Side-chain requirements of a minibinder against a bacterial ethanolamine utilization protein

The target, a bacterial ethanolamine utilization protein, has the sequence: MPDSPFQREDAVEERGSSGNFRGTLEYVPGKQVTLAHVIRNPRKSLCSSVGVDHPGALGLMTITPGEGSIIAADIASKSATVNIEFVDRFTGCLLFTGEVSAVETALRATVQSLKDILGFFPAPITHS

The starting design, a helical minibinder of 82 residues, has the sequence: SNYSLDEILEIARKIIKDPKAFSLEELIEKMKIVIDSKYVNDQLRYFLKPDLRLMEKYKGDPEKVQEAAKIGMILALLLLKN

Here is the predicted structure of the unmutated complex.
């Protein structure tokens, strides 16, 4: 059994067919990372379509509340050699670039720091 | 709907480039088209629906609708397997 009485799934278990299944993330009123993702080798055309001019891996996060994206950008930029491409506090979206190892380091550090220091529920880091 | 993957990607690219070129109703409609597309799996749909919800909640604020639409289409473009 988990030690925490307030894990992300305990309040928003499997919902019936009456609404969109959104998992625990849609019903958690608190703080969480909803997406932490690495694109290791994005095509140049993809980078240009989203306004990124630099070669390298992409680190992508979505965070709620959205203001957490500003804090996350600060942590990421201090944790590894990455460039912050954009931060959007309204949607909680953060995009950054760098060498794949730097992007992975920045993502791990940011998820961990948001969890340990600010109480954000973490997300697993996924890759494409 | 019957949109091809190329059409879905082009919708995303156009909105990312200039969300102000669309009416607010068009932005909401295009987001629903992308979300409901057969190319969007349940996981991606899960990540996109919050942006649609923000657009619907903030309909009275064009800049917020445009901003959420742009970010949602960036997520779609980055996370679609193509």

The site is a largely hydrophobic face of the target's β-strands, including L35, I39, L60, F86 and C93. It is bordered by a helix carrying L46, S49 and V50 and a loop carrying F90 and T91. Binder helix 4 lies across this face, while helix 3 touches target L35 and the loop.

All structures and changes in binding described here are computed predictions, and none has been checked by experiment. Each candidate is made from, and compared with, the best design so far, called the reference.

(1) L77N replaces a helix 4 leucine that rests against target L46 and S49. Predicted binding is greatly reduced, and no reliable pose emerges. A short, polar amide is probably a poor substitute for the leucine's hydrophobic contact with the target helix.

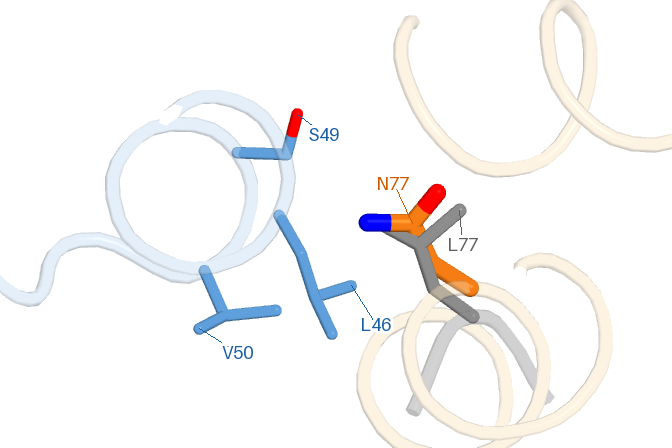
L77N laid onto the reference pose, with the old side chain in gray, the new one in orange and target L46, S49 and V50 in blue. Throughout, dashed lines are the polar contacts of just the one model drawn; the text counts only contacts that most of the models share.

(2) I71Y alters a helix 4 residue seated among target F86, D88, T91 and C93. The candidate is a much poorer predicted binder and cannot be placed with confidence. The space that accepts isoleucine may be too small for a phenol ring.

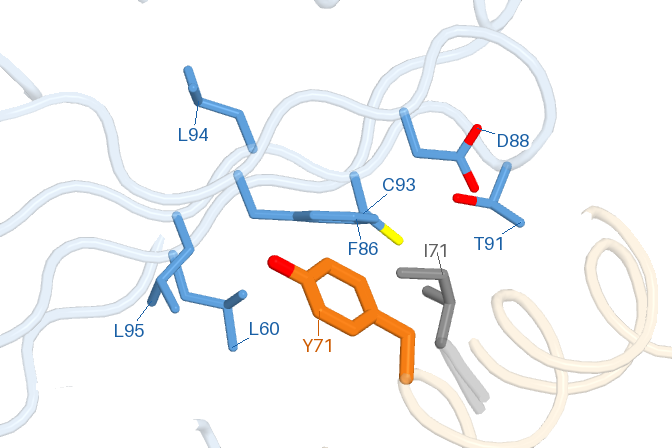
I71Y among target F86, D88, T91 and C93.

(3) E67D/I71L shortens a glutamate lying against target D88 and F90, and exchanges the same isoleucine for its isomer. Predicted affinity decreases sharply, leaving the pose uncertain. Both mutations conserve chemical character, so reach or branching may matter, although their effects cannot be separated.

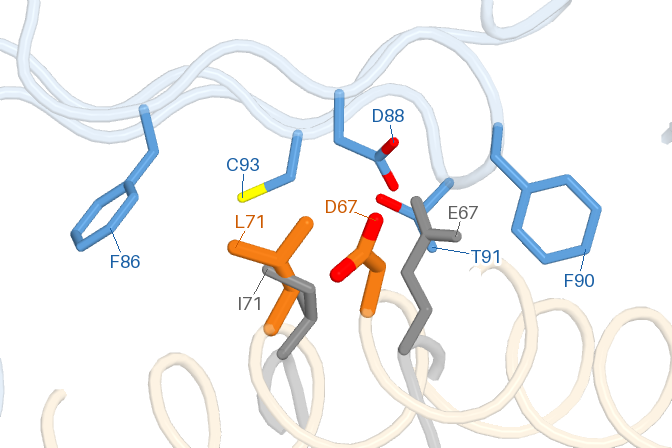
E67D/I71L with target F86, D88, F90, T91 and C93.

(4) I71R puts arginine in the isoleucine's place between target F86, D88, T91 and C93. The mutation is predicted to impair binding severely, and no dependable complex results. Arginine could in principle pair with D88, but burying a long, charged side chain here probably costs more than it returns.

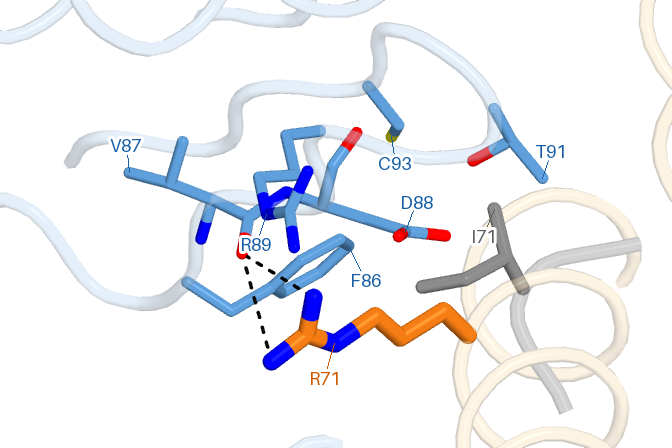
I71R near target F86, D88, T91 and C93.

(5) R53K/I74F changes a helix 3 arginine without a stable target contact and a helix 4 isoleucine touching target V50 and F86. Predicted binding is strongly reduced, with no well-defined pose. Crowding by the phenyl ring is a plausible cause, though I74F is not tested alone.

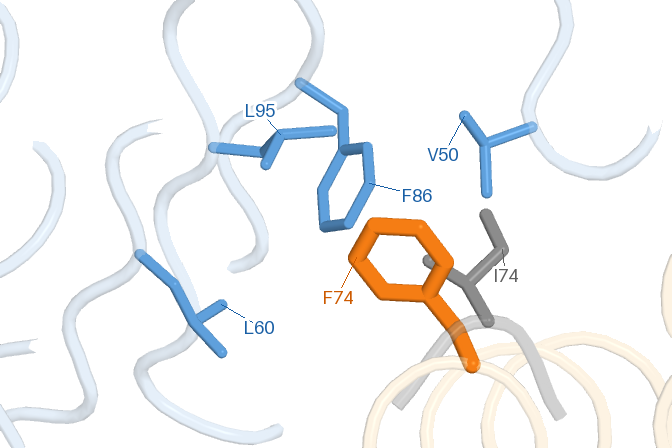
I74F with target V50, L60, F86 and L95.

(6) L75M replaces a helix 4 leucine lying on target L60 and T62. Predicted affinity decreases markedly. Methionine keeps both partners and adds C93, but the binder shifts. Its Q43 meets target L35, its F47 moves from L35 to T62, and its L54 and E67 lose target T91 and F90, respectively. The longer side chain may disturb packing along the target loop.

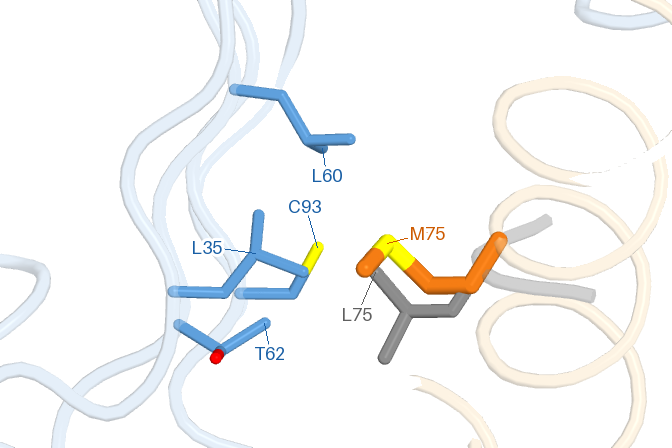
L75M against target L35, L60, T62 and C93.

(7) I16L/K64E changes a helix 1 residue that grazes target S49 and reverses the charge of a helix 4 lysine resting on target F90. This is a far poorer predicted binder, with an unresolved pose. Glutamate may cover the ring less well than lysine or add unwelcome charge near target D88, but I16L could also contribute.

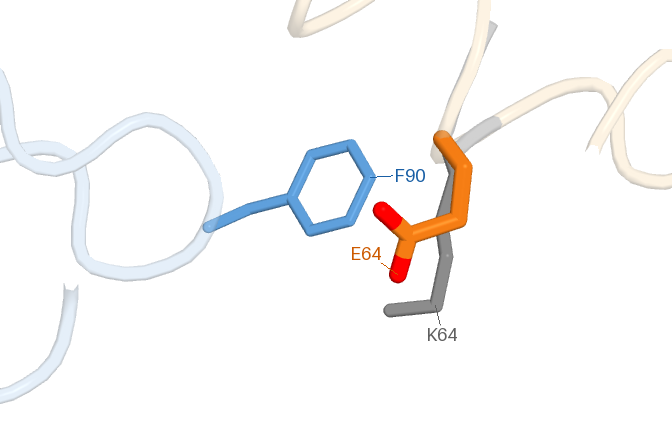
K64E laid onto the reference pose beside target F90.

(8) L78W enlarges a helix 4 leucine nestled among target I39, L46, V50 and L60. Predicted binding is greatly reduced, and the binder finds no convincing position. Although hydrophobic, the indole probably exceeds the room between the target's helix and strands.

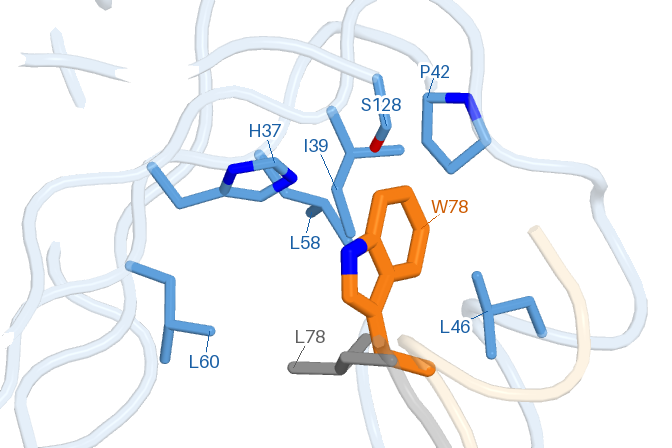
L78W laid onto the reference pose near target H37, I39, L46 and L60.

(9) Y58L removes a helix 3 aromatic ring that contacts target F90. The result is a much poorer predicted binder whose placement is unclear. Leucine may lack the reach and flat surface needed to engage the phenylalanine.

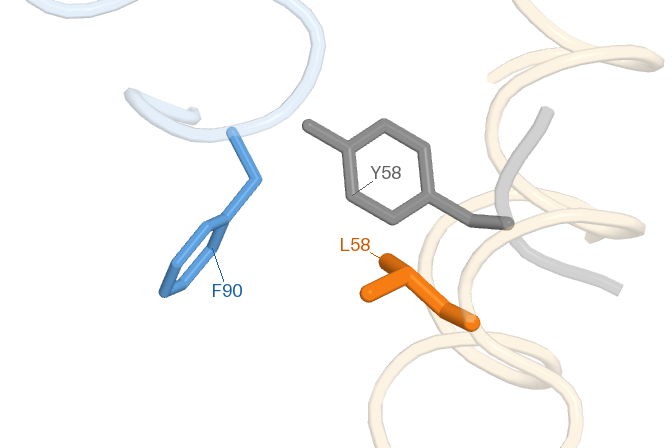
Y58L beside target F90.

(10) F47L/A68N alters a helix 3 phenylalanine on target L35 and a helix 4 alanine that just brushes target F90 and T91. Together they are predicted to impair binding severely, and no trustworthy pose remains. Asparagine may crowd the target loop, but the pair leaves the responsibility open.

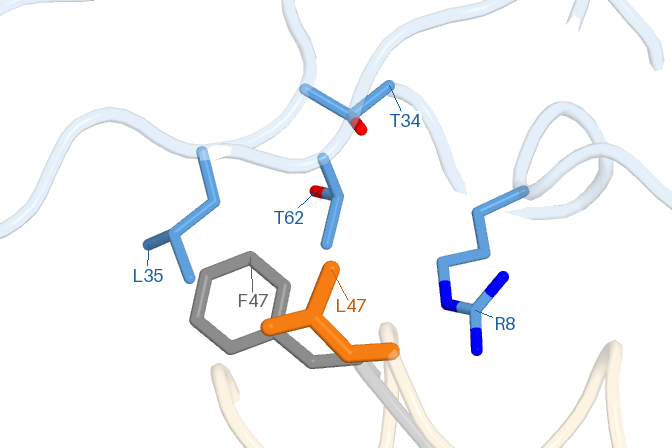
F47L with target R8, T34, L35 and T62.

(11) Y46E makes acidic a helix 3 position whose tyrosine has no persistent target contact. Predicted affinity decreases steeply. The pose shifts and glutamate likewise finds no lasting partner, so the contacts do not explain the loss.

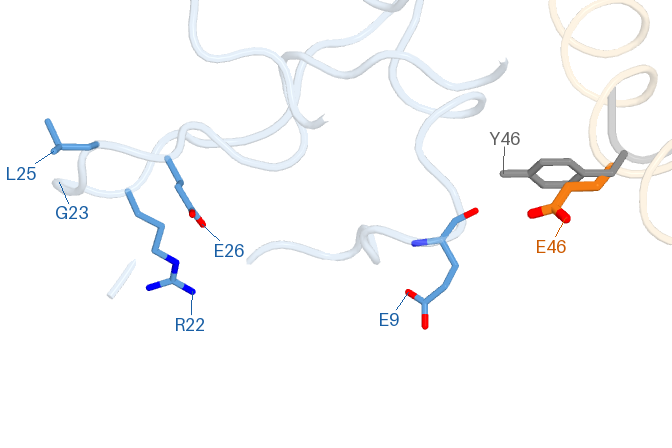
Y46E with target E9, R22, L25 and E26.

(12) L79W replaces a helix 4 leucine touching target H37 and L60. Predicted binding is much reduced, and the complex cannot be modelled confidently. The bulky rings may keep the helix from settling against the strands.

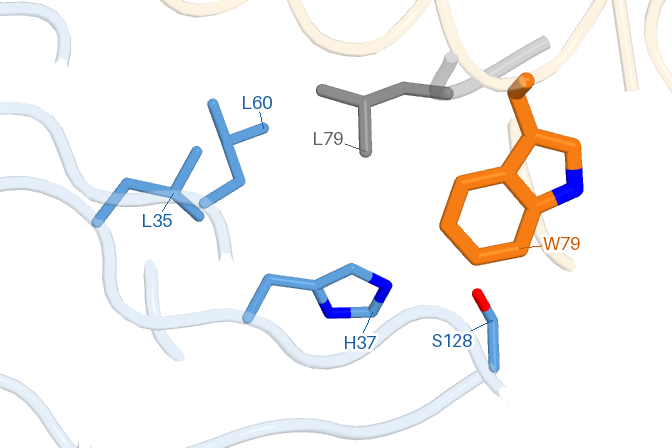
L79W near target L35, H37, L60 and S128.

(13) Y46V/L78F changes the same unengaged tyrosine and the leucine enclosed by target I39, L46, V50 and L60. The candidate is a far poorer predicted binder, without a reliable pose. Crowding at binder position 78 would agree with L78W, but Y46E suggests that losing the tyrosine may also matter.

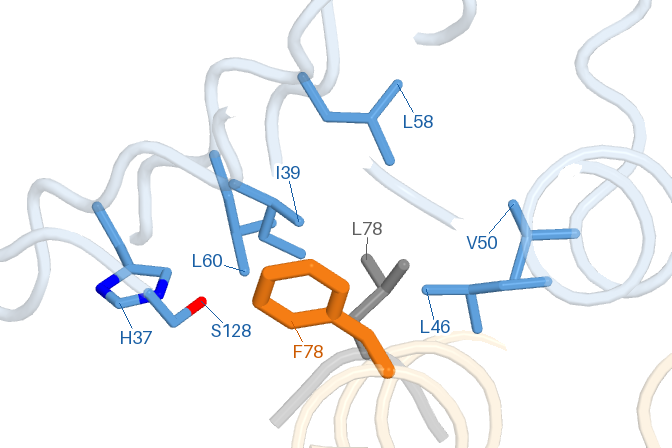
L78F laid onto the reference pose among target I39, L46, V50 and L60.

(14) F47V substitutes a small, branched side chain for the phenylalanine on target L35. Predicted affinity increases greatly, and this candidate replaces the starting design as the reference. Valine retains L35 while the pose shifts. Binder Y46 now hydrogen-bonds to target Q32 and lies against T34, and binder D51 reaches target T91. The smaller residue probably lets helix 3 seat more closely. Leucine in candidate 10 may have been too large to do so, or its benefit may have been masked by A68N.

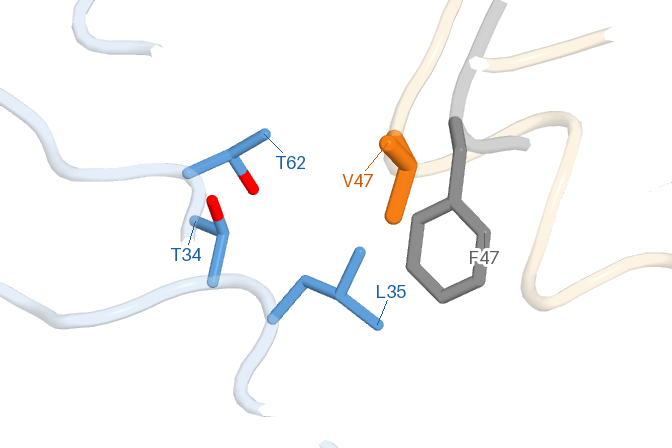
F47V with target T34, L35 and T62.

(15) L78V/L79F shrinks the leucine among target I39, L46, V50 and L60 and enlarges its neighbor, which now touches target L35, H37 and L60. Predicted binding is sharply reduced. In the shifted pose, V78 loses target V50 and F79 loses target L60, while binder D51 and E67 part from target T91 and F90, respectively. An underfilled pocket, an ill-fitting ring or both could be responsible.

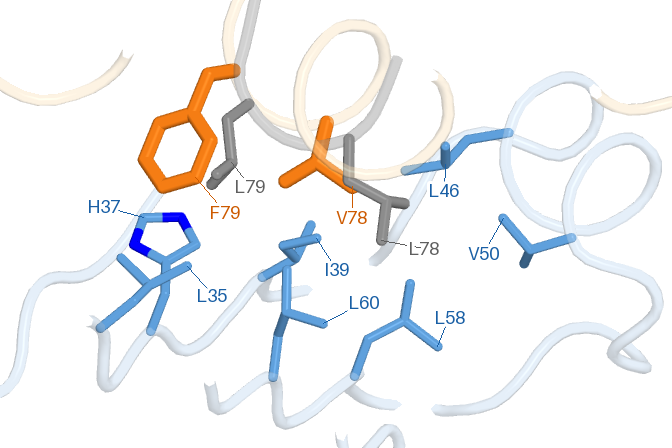
L78V/L79F with target L35, H37, I39, L46, V50 and L60.

(16) P50M/K81D replaces a helix 3 proline and a loop lysine near the binder's C terminus, neither in sustained contact with the target. Predicted binding is improved, and both mutations join F47V in the reference. M50 rests on target T64, and D81 forms a salt bridge with target R43. Binder Q43 gains a hydrogen bond to the target T34 backbone and a contact with L35, and binder V47 adds T34, although binder L79 loses L35 and L60. The added packing, a more regular helix without proline and the complementary charge may all help, but neither mutation can be credited alone.

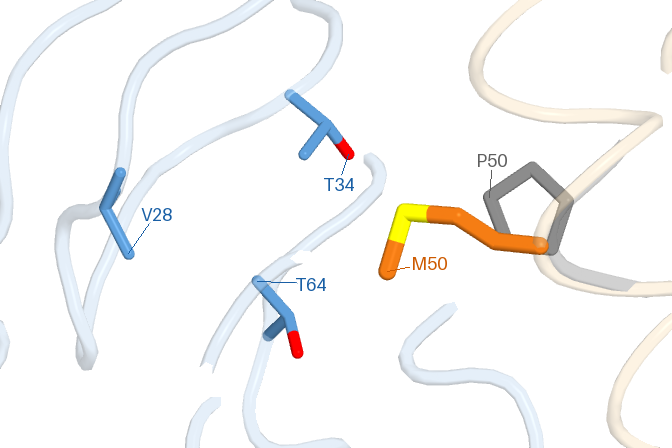
P50M with target V28, T34 and T64.

(17) R53E reverses the charge of an arginine that, in the current reference, forms a salt bridge with target E9. Predicted binding is essentially unchanged, and the mutation is not kept. Glutamate has no stable target partner, which suggests that the bridge contributes little.

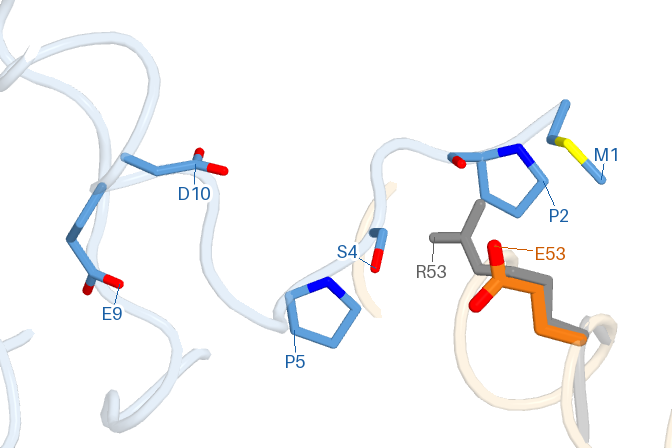
R53E near target P5, E9 and D10.

The best design overall is candidate 16, which carries F47V/P50M/K81D. It is a far better predicted binder than the start, and its interface is modelled with confidence.

Its sequence is: SNYSLDEILEIARKIIKDPKAFSLEELIEKMKIVIDSKYVNDQLRYVLKMDLRLMEKYKGDPEKVQEAAKIGMILALLLLDN

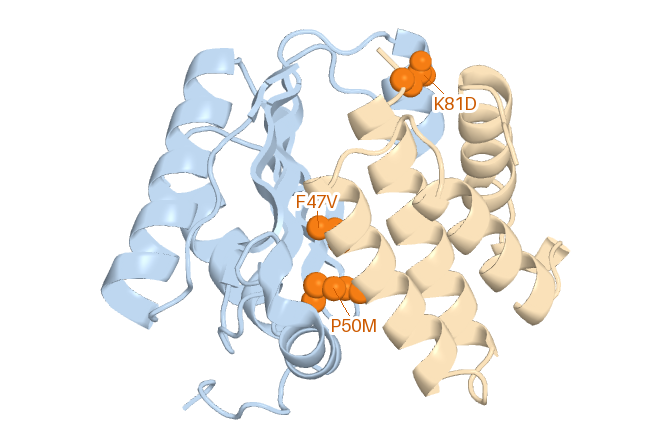
The final complex, with the target in pale blue, the binder in pale orange and the F47V/P50M/K81D side chains as orange spheres.

Against this target, the predictions favor a closely fitted aliphatic face on binder helix 4. I71, I74, L75 and L78 cover the target's strands and adjoining helix, flanked by L77 and L79. Around target F90, they favor retaining binder Y58, K64, E67 and A68, although only Y58 is tested alone. On helix 3 they favor a small hydrophobic valine at 47 and tyrosine at 46, which can then hydrogen-bond to target Q32. Methionine at binder position 50, facing target T64, and aspartate at 81, facing target R43, are favored as a pair, whereas position 53 tolerates either charge.

The predictions disfavor aromatic residues at binder positions 71, 78 and 79, and probably 74, as well as arginine at 71, asparagine at 77 and glutamate at 46. Even methionine for leucine at 75 is predicted to impair binding, so the shape of each side chain appears to matter along with its hydrophobicity.